The starting design is a 77-residue minibinder, and its target is a thioesterase from Sulfobacillus.

Target sequence: MRDGLMPGTVARVETVVTPAMTATLGGQPIHPVLATARMIEWMEWAGRSLILPYLEETEDAVGYQVDIVHTRSTQVGDTLVAYAQFQKRDGNRIITKVWAENSHGMVGSGTFVQVVLTKERLALLLQSPPSPPR

Starting binder: QLAQRVRIRLDPNLTITIDINGEKASFNLRSELASINTTRIEEAKEIFAIRIRSFLKRAGASDADELAELFLSRLAS

This is the structural model for those sequences.
């Protein structure tokens, strides 16, 4: 990974919560609020966006660990903004603080750790890359 | 509003460790495939997915199916 990613650097990604981002039971929507899994996906996307400019062409990153709390609901139609702040690099692990906000304030926070590997090693670990959140 | 804590880790030995609101489980993908006839790999993946979903529901996850899909998509897609 290239040098230049400074501790405290923040990436930000924004979306509007859709019905597809809500929890379901047996394929049926339960409540018109953001599912925790979708908040995590957007936090992970923020964390990925943070490091993308520093990856070599032979490199990519995969999520290793997430540890978060989802504390406030977000209604369908509201804004969701996810943040990732670079904390430190530990070998090939990228340690970030993550949080998310809606129009009413913070809705979740925690840590996200990525692992930077060569694309060849990632291909051996993965059959296909995950899709971006939608 | 309900607070939901989610912790998940994927180790290089293909072990998934999950903690939902203090309820913990660990699953090893290689061990799960060995416990099922490996000539049916797609069936083995489905059984692994069922076990993760079952744990998440017992742990009281508010979005168990969506969490299971998230965790499984990061492992074996």
């Amino acid at each position: 990974m290239r040098d230049g990613l400074m501790p405290g650097t923040v990436a930000r990604v924004e979306t509007v919560v859709t019905p597809a981002m809500t929890a379901t039971l047996g394929g049926q929507p339960i409540h018109p609020v953001l599912a925790t899994a979708r908040m995590i996906e957007w936090m992970e996307w923020a964390g990925r966006s943070l490091i993308l400019p520093y990856l070599e062409e032979t490199e990519d990153a995969v999520g290793y660990q997430v540890d978060i709390v989802h504390t406030r609901s977000t209604q369908v139609g509201d804004t969701l903004v996810a943040y990732a702040q670079f904390q430190k690099r530990d070998g090939n692990r990228i340690i970030t603080k993550v949080w998310a906000e809606n129009s009413h304030g913070m809705v979740g926070s925690g840590t996200f750790v990525q692992v930077v590997l060569t694309k060849e090693r990632l291909a051996l670990l993965l059959q296909s890359p995950p899709s971006p959140p939608r | 509003q309900l607070a939901q804590r989610v912790r998940i880790r994927l180790d290089p030995n293909l072990t998934i460790t999950i903690d939902i609101n203090g309820e913990k489980a660990s699953f090893n993908l290689r061990s799960e495939l060995a416990s099922i006839n490996t000539t049916r790999i797609e069936e083995a993946k489905e059984i692994f997915a069922i076990r993760i979903r079952s744990f998440l529901k017992r742990a009281g996850a508010s979005d168990a199916d969506e969490l299971a899909e998230l965790f499984l998509s990061r492992l074996a897609s």

The binder's first strand lies alongside a target strand, making backbone hydrogen bonds to target Tyr64, Val66, Ile68 and His70. Its third helix and the preceding loop cover a neighbouring patch around target Ala23, Thr24 and Ala35 to Glu44. Salt bridges join binder Arg5 and Arg7 to target Asp67, binder Glu69 to target Arg38, and binder Arg74 to target Glu44.

All structures and binding outcomes here are computer predictions, not measurements. Each mutant carries replacements in the binder and is compared with the incumbent, the best design up to that point.

Q: Is binding to the target preserved, improved, or reduced following Leu2Ala, Leu67Ala and Ser77Met?

A: Sharply reduced, the prediction says, and no reliable pose emerges. Binder Leu2 and Ser77 only graze the target, whereas Leu67 rests on target Ala37. Shrinking that leucine may leave a gap under the third helix, though the three replacements cannot be judged separately.

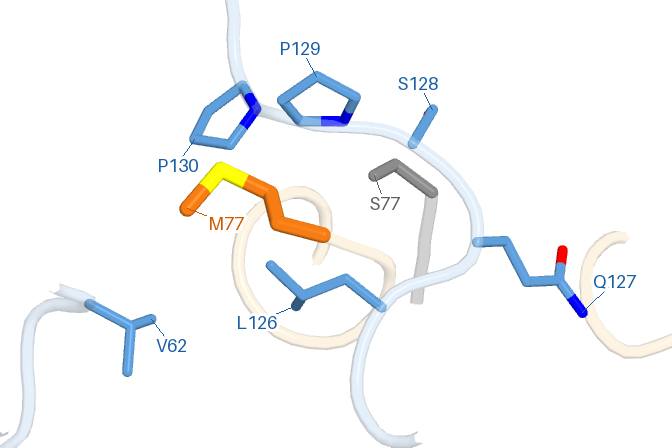
Ser77Met overlaid on the earlier pose near target Leu126 to Pro130, with the old side chain gray, the new one orange and target residues blue. Throughout, dashed lines are the polar contacts of just the one model drawn; only those that persist from model to model count as bonds in the text.

Q: Is binding gained or reduced with Gln4His, Ile8His, Glu66Gly and Leu70Thr?

A: Predicted binding is greatly reduced, with no dependable placement. Binder Gln4 and Glu66 normally hydrogen-bond to target Thr36 and Thr24, respectively, while Ile8 and Leu70 supply nonpolar packing. The mutant disturbs both strand and helix, and glycine may also loosen the helix itself.

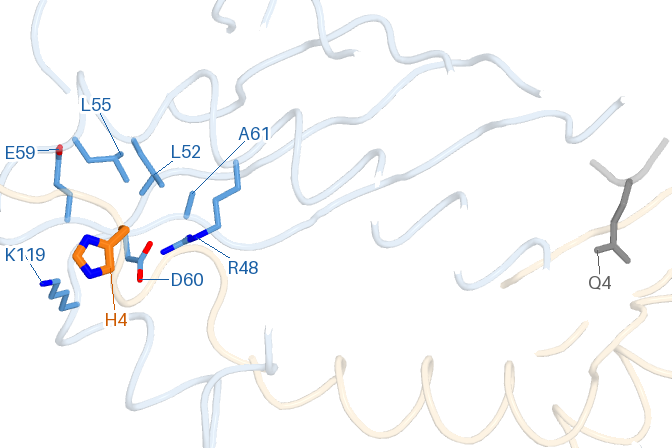
Gln4His overlaid on the earlier pose, with target Arg48, Leu52 and Leu55.

Q: What verdict would you give Leu10Phe and Ser77Gln for binding the target?

A: Favourable; predicted binding goes up, and this mutant becomes the incumbent. Binder Phe10 keeps leucine's backbone bond to target Tyr64, and Gln77 merely brushes target Val62 and Leu126. Binder Ile8 and Asp63 even lose some packing, so the contacts do not explain the gain.

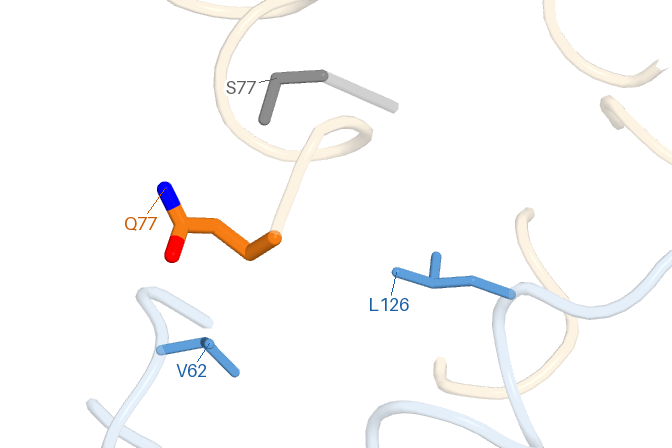
Ser77Gln near target Val62 and Leu126, with the old binder overlaid on the new pose.

Q: Following Glu46Ala and Leu70Tyr, is binding preserved, improved, or reduced?

A: Improved in the model, and both replacements are kept. Binder position 46 has no lasting target contact either way. Tyr70 gives up leucine's contact with target Ala37, still packs against Ile40 and Glu41, and reaches Glu44 with packing and a hydrogen bond. A ring tipped with a hydroxyl plausibly suits this partly nonpolar, partly acidic surface. Binder Arg74 also gains a backbone bond to target Ser128, and Leu14 meets target Leu126.

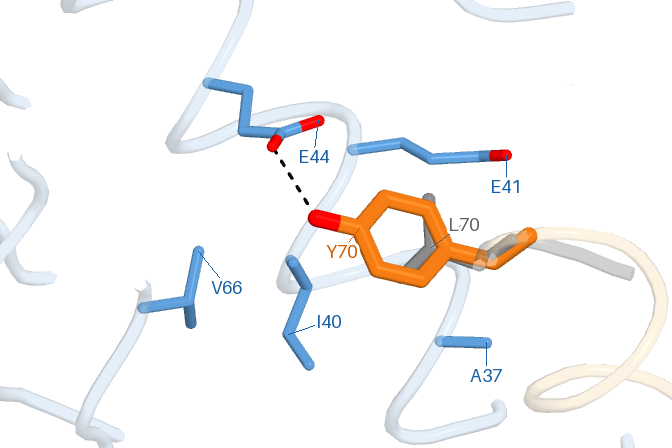
Leu70Tyr with target Ala37, Ile40, Glu41 and Glu44.

Q: Is binding gained or reduced with Ile8Ala, Ser62Gln and Ala64Pro?

A: Gained, by prediction, so all three carry forward. Binder Ala8 retains the backbone bond to target Val66, Gln62 makes only glancing contact, and Pro64 makes none that persists. Binder Phe10 now packs against target Tyr64, although Tyr70 loses its packing on target Glu44. Proline might steady the start of the third helix, but no single replacement can be credited.

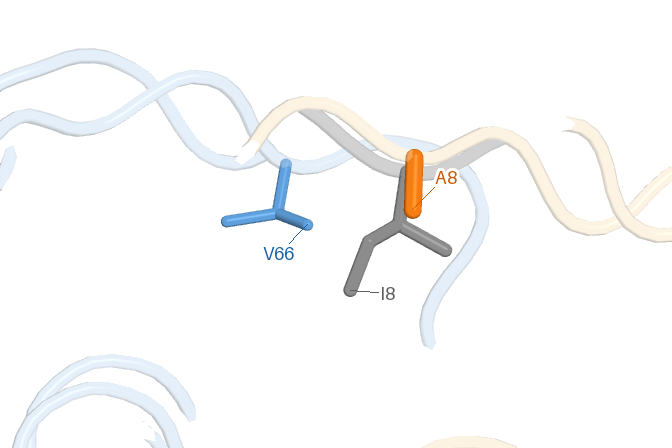
Ile8Ala beside target Val66.

Q: What verdict would you give Val6Lys and Arg7Gly?

A: Strongly unfavourable; predicted binding collapses and the pose is uncertain. In the incumbent, binder Val6 nestles against target Ile40 and Ile68, and Arg7 pairs with target Asp67. Lysine would bring charge to a greasy spot, while glycine removes the salt bridge and makes the strand more flexible.

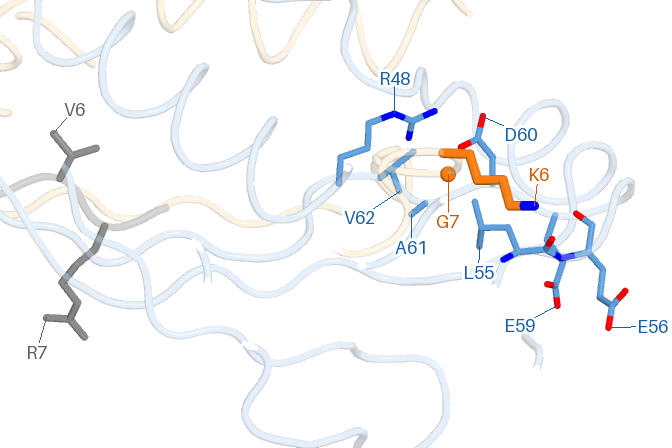
Val6Lys and Arg7Gly overlaid on the earlier pose, with target Arg48, Leu55 and Glu59.

Q: Is binding preserved, improved, or reduced following Ala8Val and Glu66Ser?

A: Preserved in the prediction, and the incumbent stays. Binder Val8 adds packing on target Val66, and Tyr70 regains it on target Glu44. Ser66 is too short to keep glutamate's hydrogen bonds to target Thr24 or its packing on Ala23, Ala35 and Arg38. Gains and losses may cancel, or neither may matter much.

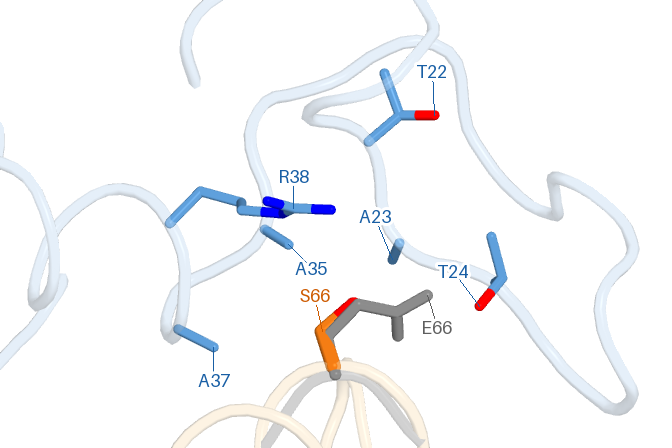
Glu66Ser with target Ala23, Thr24, Ala35 and Arg38.

Q: Is binding gained or reduced with Arg7Leu and Asp63Leu?

A: Heavily reduced, as computed, leaving no trustworthy pose. Leucine can reproduce neither binder Arg7's salt bridge to target Asp67 nor binder Asp63's hydrogen bonds to the backbone of target Thr36 and Ala37. Either loss could be responsible.

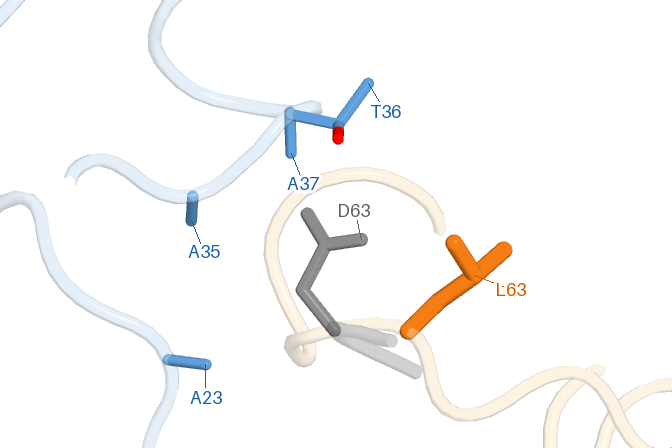
Asp63Leu overlaid on the earlier pose, with target Ala35, Thr36 and Ala37.

Q: What verdict would you give Arg7Met, Glu66His, Arg74Met and Leu75Met?

A: Very unfavourable; expected binding drops steeply, and the binder finds no clear position. Methionine has much of arginine's length but no charge, so the salt bridges to target Asp67 and Glu44 both become impossible. That seems a likelier cause than altering binder Glu66, where serine was tolerated, or Leu75, which hardly reaches the target.

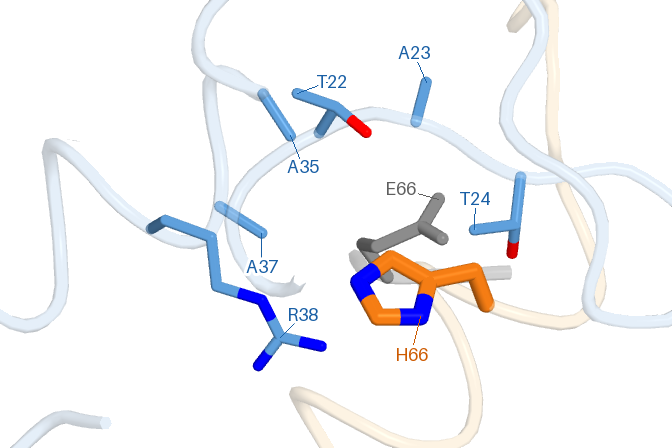
Glu66His overlaid on the earlier pose, with target Thr24, Ala35 and Arg38.

Q: Following Gln1Asn, Ala3Pro and Tyr70Leu, is binding preserved, improved, or reduced?

A: Predicted binding is preserved, and the mutant is not adopted. Binder Leu70 loses the hydrogen bond to target Glu44 but recovers contact with Ala37. Asn1 lets go of target Ser73, while Pro3 settles against target Thr71 and Leu2 against target His70 to Arg72. Closer packing at this end may offset the lost bonds.

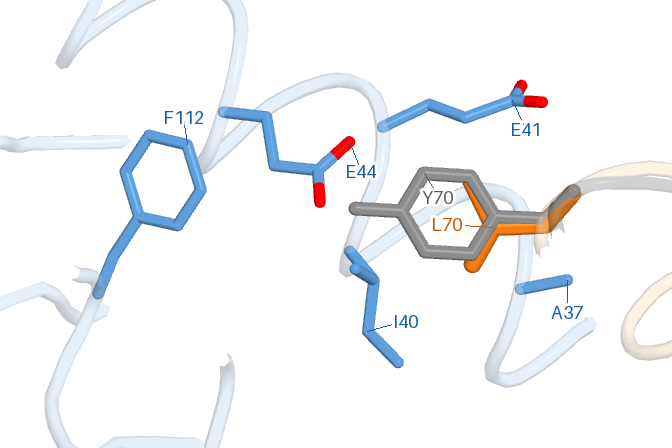
Tyr70Leu with target Ala37, Ile40, Glu41 and Glu44.

Q: Is binding gained or reduced with Glu66Leu, Leu75Asp and Ala76Pro?

A: Reduced in the model. Binder Leu66 drops the bonds to target Thr24, though binder Asp65 picks that residue up, and Asp75 remains peripheral. Pro76 shifts to target Glu44 and Val62 and, lacking an amide hydrogen, loses alanine's backbone bond to target Leu126. Binder Arg74 also releases target Glu44 and Ser128. Since the Ser66 mutant lost the Thr24 bonds without a net cost, the disturbed tail is the stronger suspect.

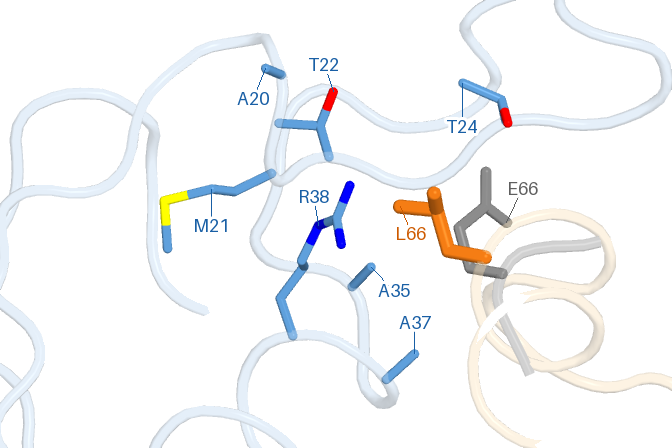
Glu66Leu with target Thr24, Ala35 and Arg38.

Q: What verdict would you give Ala3Leu and Glu69Phe?

A: Neutral; predicted binding is flat, so the incumbent remains. Binder Leu3 packs on target His70 and Thr71, which alanine only skims. Phe69 forfeits the salt bridge to target Arg38 and finds no stable substitute. That bridge appears dispensable, at least alongside extra packing elsewhere.

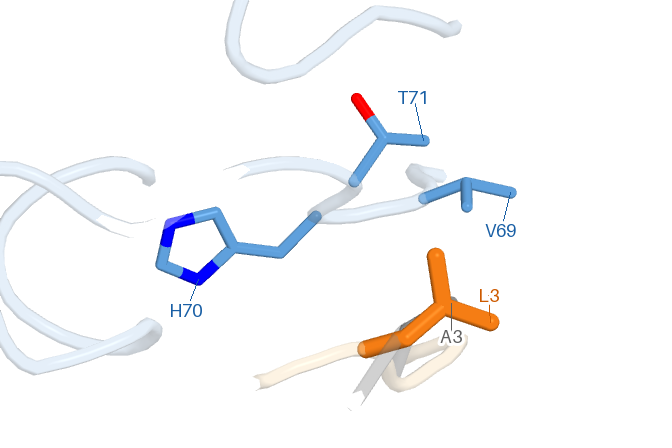
Ala3Leu with target Val69, His70 and Thr71.

Q: Is binding preserved, improved, or reduced following Arg5Leu, Val6Ile and Tyr70Gln?

A: Much reduced, according to the prediction, with no settled pose. Binder Leu5 cannot form arginine's salt bridge to target Asp67, and Gln70 removes the ring lying on target Ile40 and Glu41. Ile6 is a conservative change, though it might crowd target Ile40 and Ile68. Their separate effects are unknown.

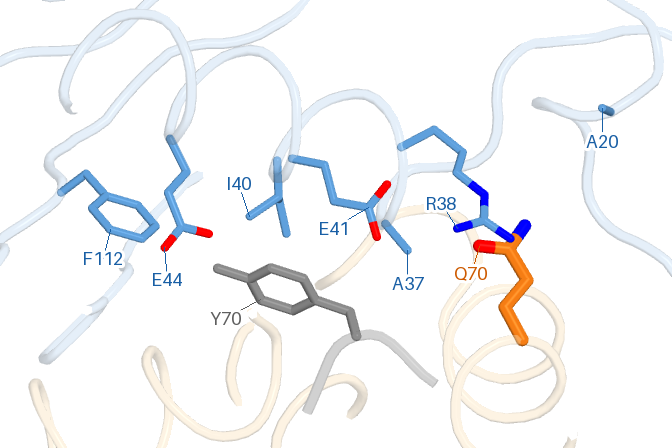
Tyr70Gln overlaid on the earlier pose, with target Ile40, Glu41 and Glu44.

Q: Is binding gained or reduced with Phe10Ser and Arg74Asn?

A: Computed binding is reduced, and the binder shifts. Its Ser10 keeps the backbone bond to target Tyr64 but loses the ring's packing. Asn74, short and neutral, loses both the salt bridge to target Glu44 and the backbone bond to target Ser128. Binder Ala76 also leaves target Leu126, suggesting that Arg74 helps hold the tail in place.

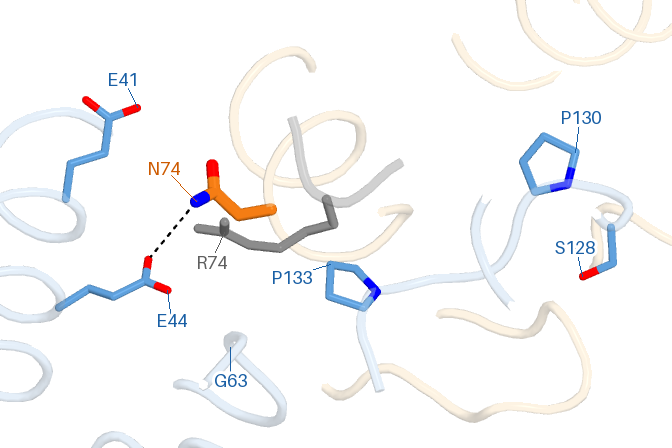
Arg74Asn with target Glu41, Glu44 and Ser128.

Q: What verdict would you give Ala3Val, Val6Asp, Phe10Gln and Leu14Val?

A: Deeply unfavourable; predicted binding plunges, and no pose is convincing. Binder Asp6 would press a charge against target Ile40 and Ile68, probably the harshest change here. Gln10 and Val14 may also weaken packing on target Tyr64 and Leu126, respectively, while Ala3 has little contact to lose.

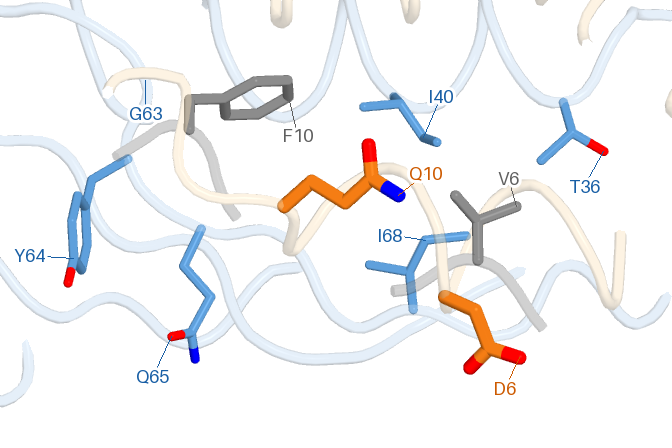
Val6Asp and Phe10Gln overlaid on the earlier pose, with target Ile40, Tyr64 and Ile68.

Q: Following Leu2Glu, Val6Pro and Pro12Ala, is binding preserved, improved, or reduced?

A: Severely reduced in the model, with the placement unresolved. Proline at binder position 6 cannot donate a backbone hydrogen bond, so it probably disrupts pairing with target Ile68. The mutant also trims binder Pro12, which lies on target Leu125, and adds a charge near target His70.

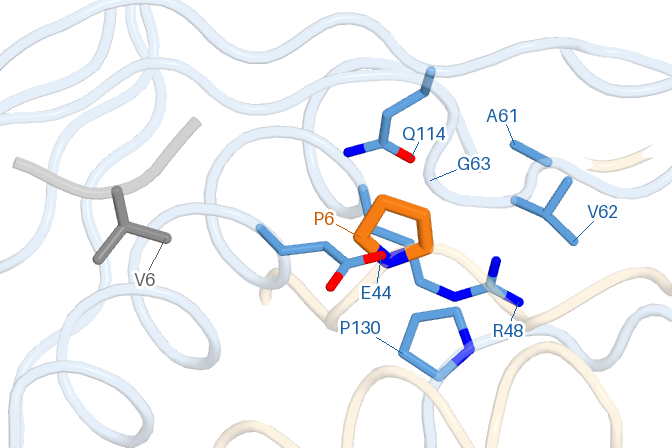
Val6Pro overlaid on the earlier pose, with target Glu44, Arg48 and Val62.

Q: Is binding gained or reduced with Asp63Tyr and Ala76Asn?

A: Reduced, by prediction. Binder Asn76 keeps the backbone bond to target Leu126 and adds packing on Gln127. Tyr63 packs on target Ala23 and Ala35 but loses aspartate's hydrogen bonds to the backbone of Thr36 and Ala37, and binder Glu66 loses a bond to target Thr24. A small carboxylate likely suits the exposed amides at the start of this target helix better than a bulky ring does.

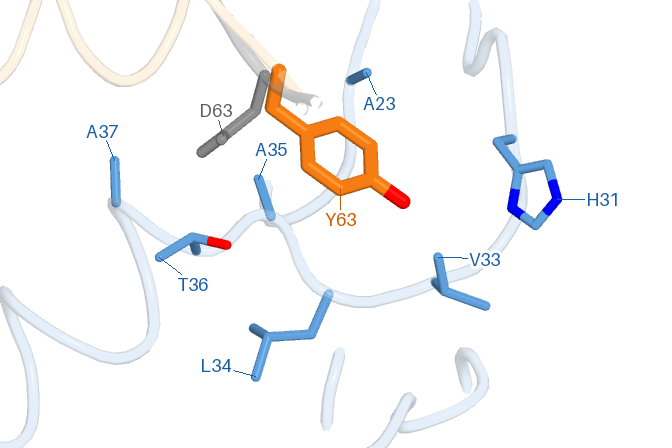
Asp63Tyr with target Ala23, Ala35, Thr36 and Ala37.

Q: What verdict would you give Ala3Pro, Asn13Asp, Phe48Leu and Lys57Ile?

A: Favourable; predicted binding rises, and the mutant takes over as incumbent. Binder Ile57 makes a nonpolar contact with target Leu25 that lysine lacks. Pro3 packs on target Thr71 and Leu2 on target His70 to Arg72, as in the earlier Pro3 mutant, and Gln1 again releases target Ser73. Binder Asp13 and Leu48 make no lasting target contact. The added packing is a plausible cause, but no replacement is tested alone.

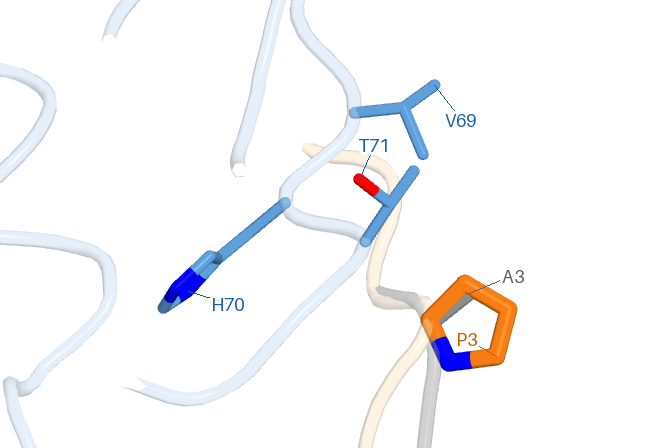
Ala3Pro with target Val69, His70 and Thr71.

That mutant is the best design overall, with a confidently modelled interface and far better predicted binding than the start. It carries Ala3Pro, Ile8Ala, Leu10Phe, Asn13Asp, Glu46Ala, Phe48Leu, Lys57Ile, Ser62Gln, Ala64Pro, Leu70Tyr and Ser77Gln.

Final binder: QLPQRVRARFDPDLTITIDINGEKASFNLRSELASINTTRIEEAKAILAIRIRSFLIRAGAQDPDELAEYFLSRLAQ

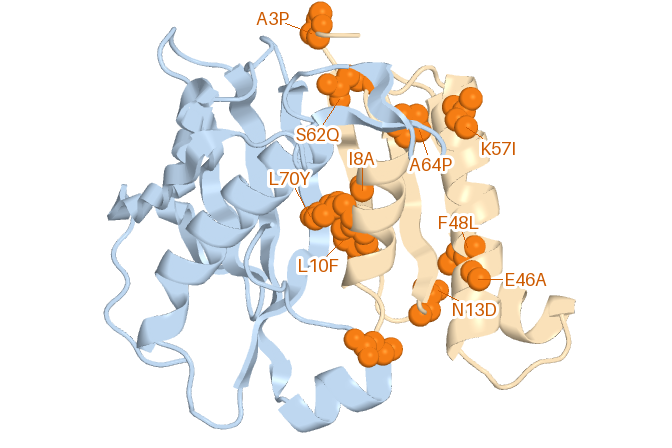
The final complex, with the target pale blue, the binder pale orange and side chains that differ from the start as orange spheres.

Because every mutant combines replacements, the preferences of individual positions are inferred. The predictions favour an unbroken binder strand paired with target Tyr64 to His70, with valine at position 6 against target Ile40 and Ile68, arginine at 7 facing target Asp67, and phenylalanine at 10 on target Tyr64. Every mutant altering binder Val6 or Arg7 fares far worse.

Around the third helix, they favour binder Asp63 on the backbone of target Thr36 and Ala37, Leu67 on target Ala37, tyrosine or leucine at 70 over target Ile40, and Arg74 paired with target Glu44. The tail does best when it keeps its backbone bonds to target Leu126 and Ser128. Nonpolar packing from binder positions 2, 3 and 57 may add to this, while positions 8, 66 and 69 tolerate some change.

The changes to avoid, on these predictions, are charge or proline at binder position 6, neutral substitutes for Arg7 or Arg74, bulky uncharged residues at 63, and proline at 76.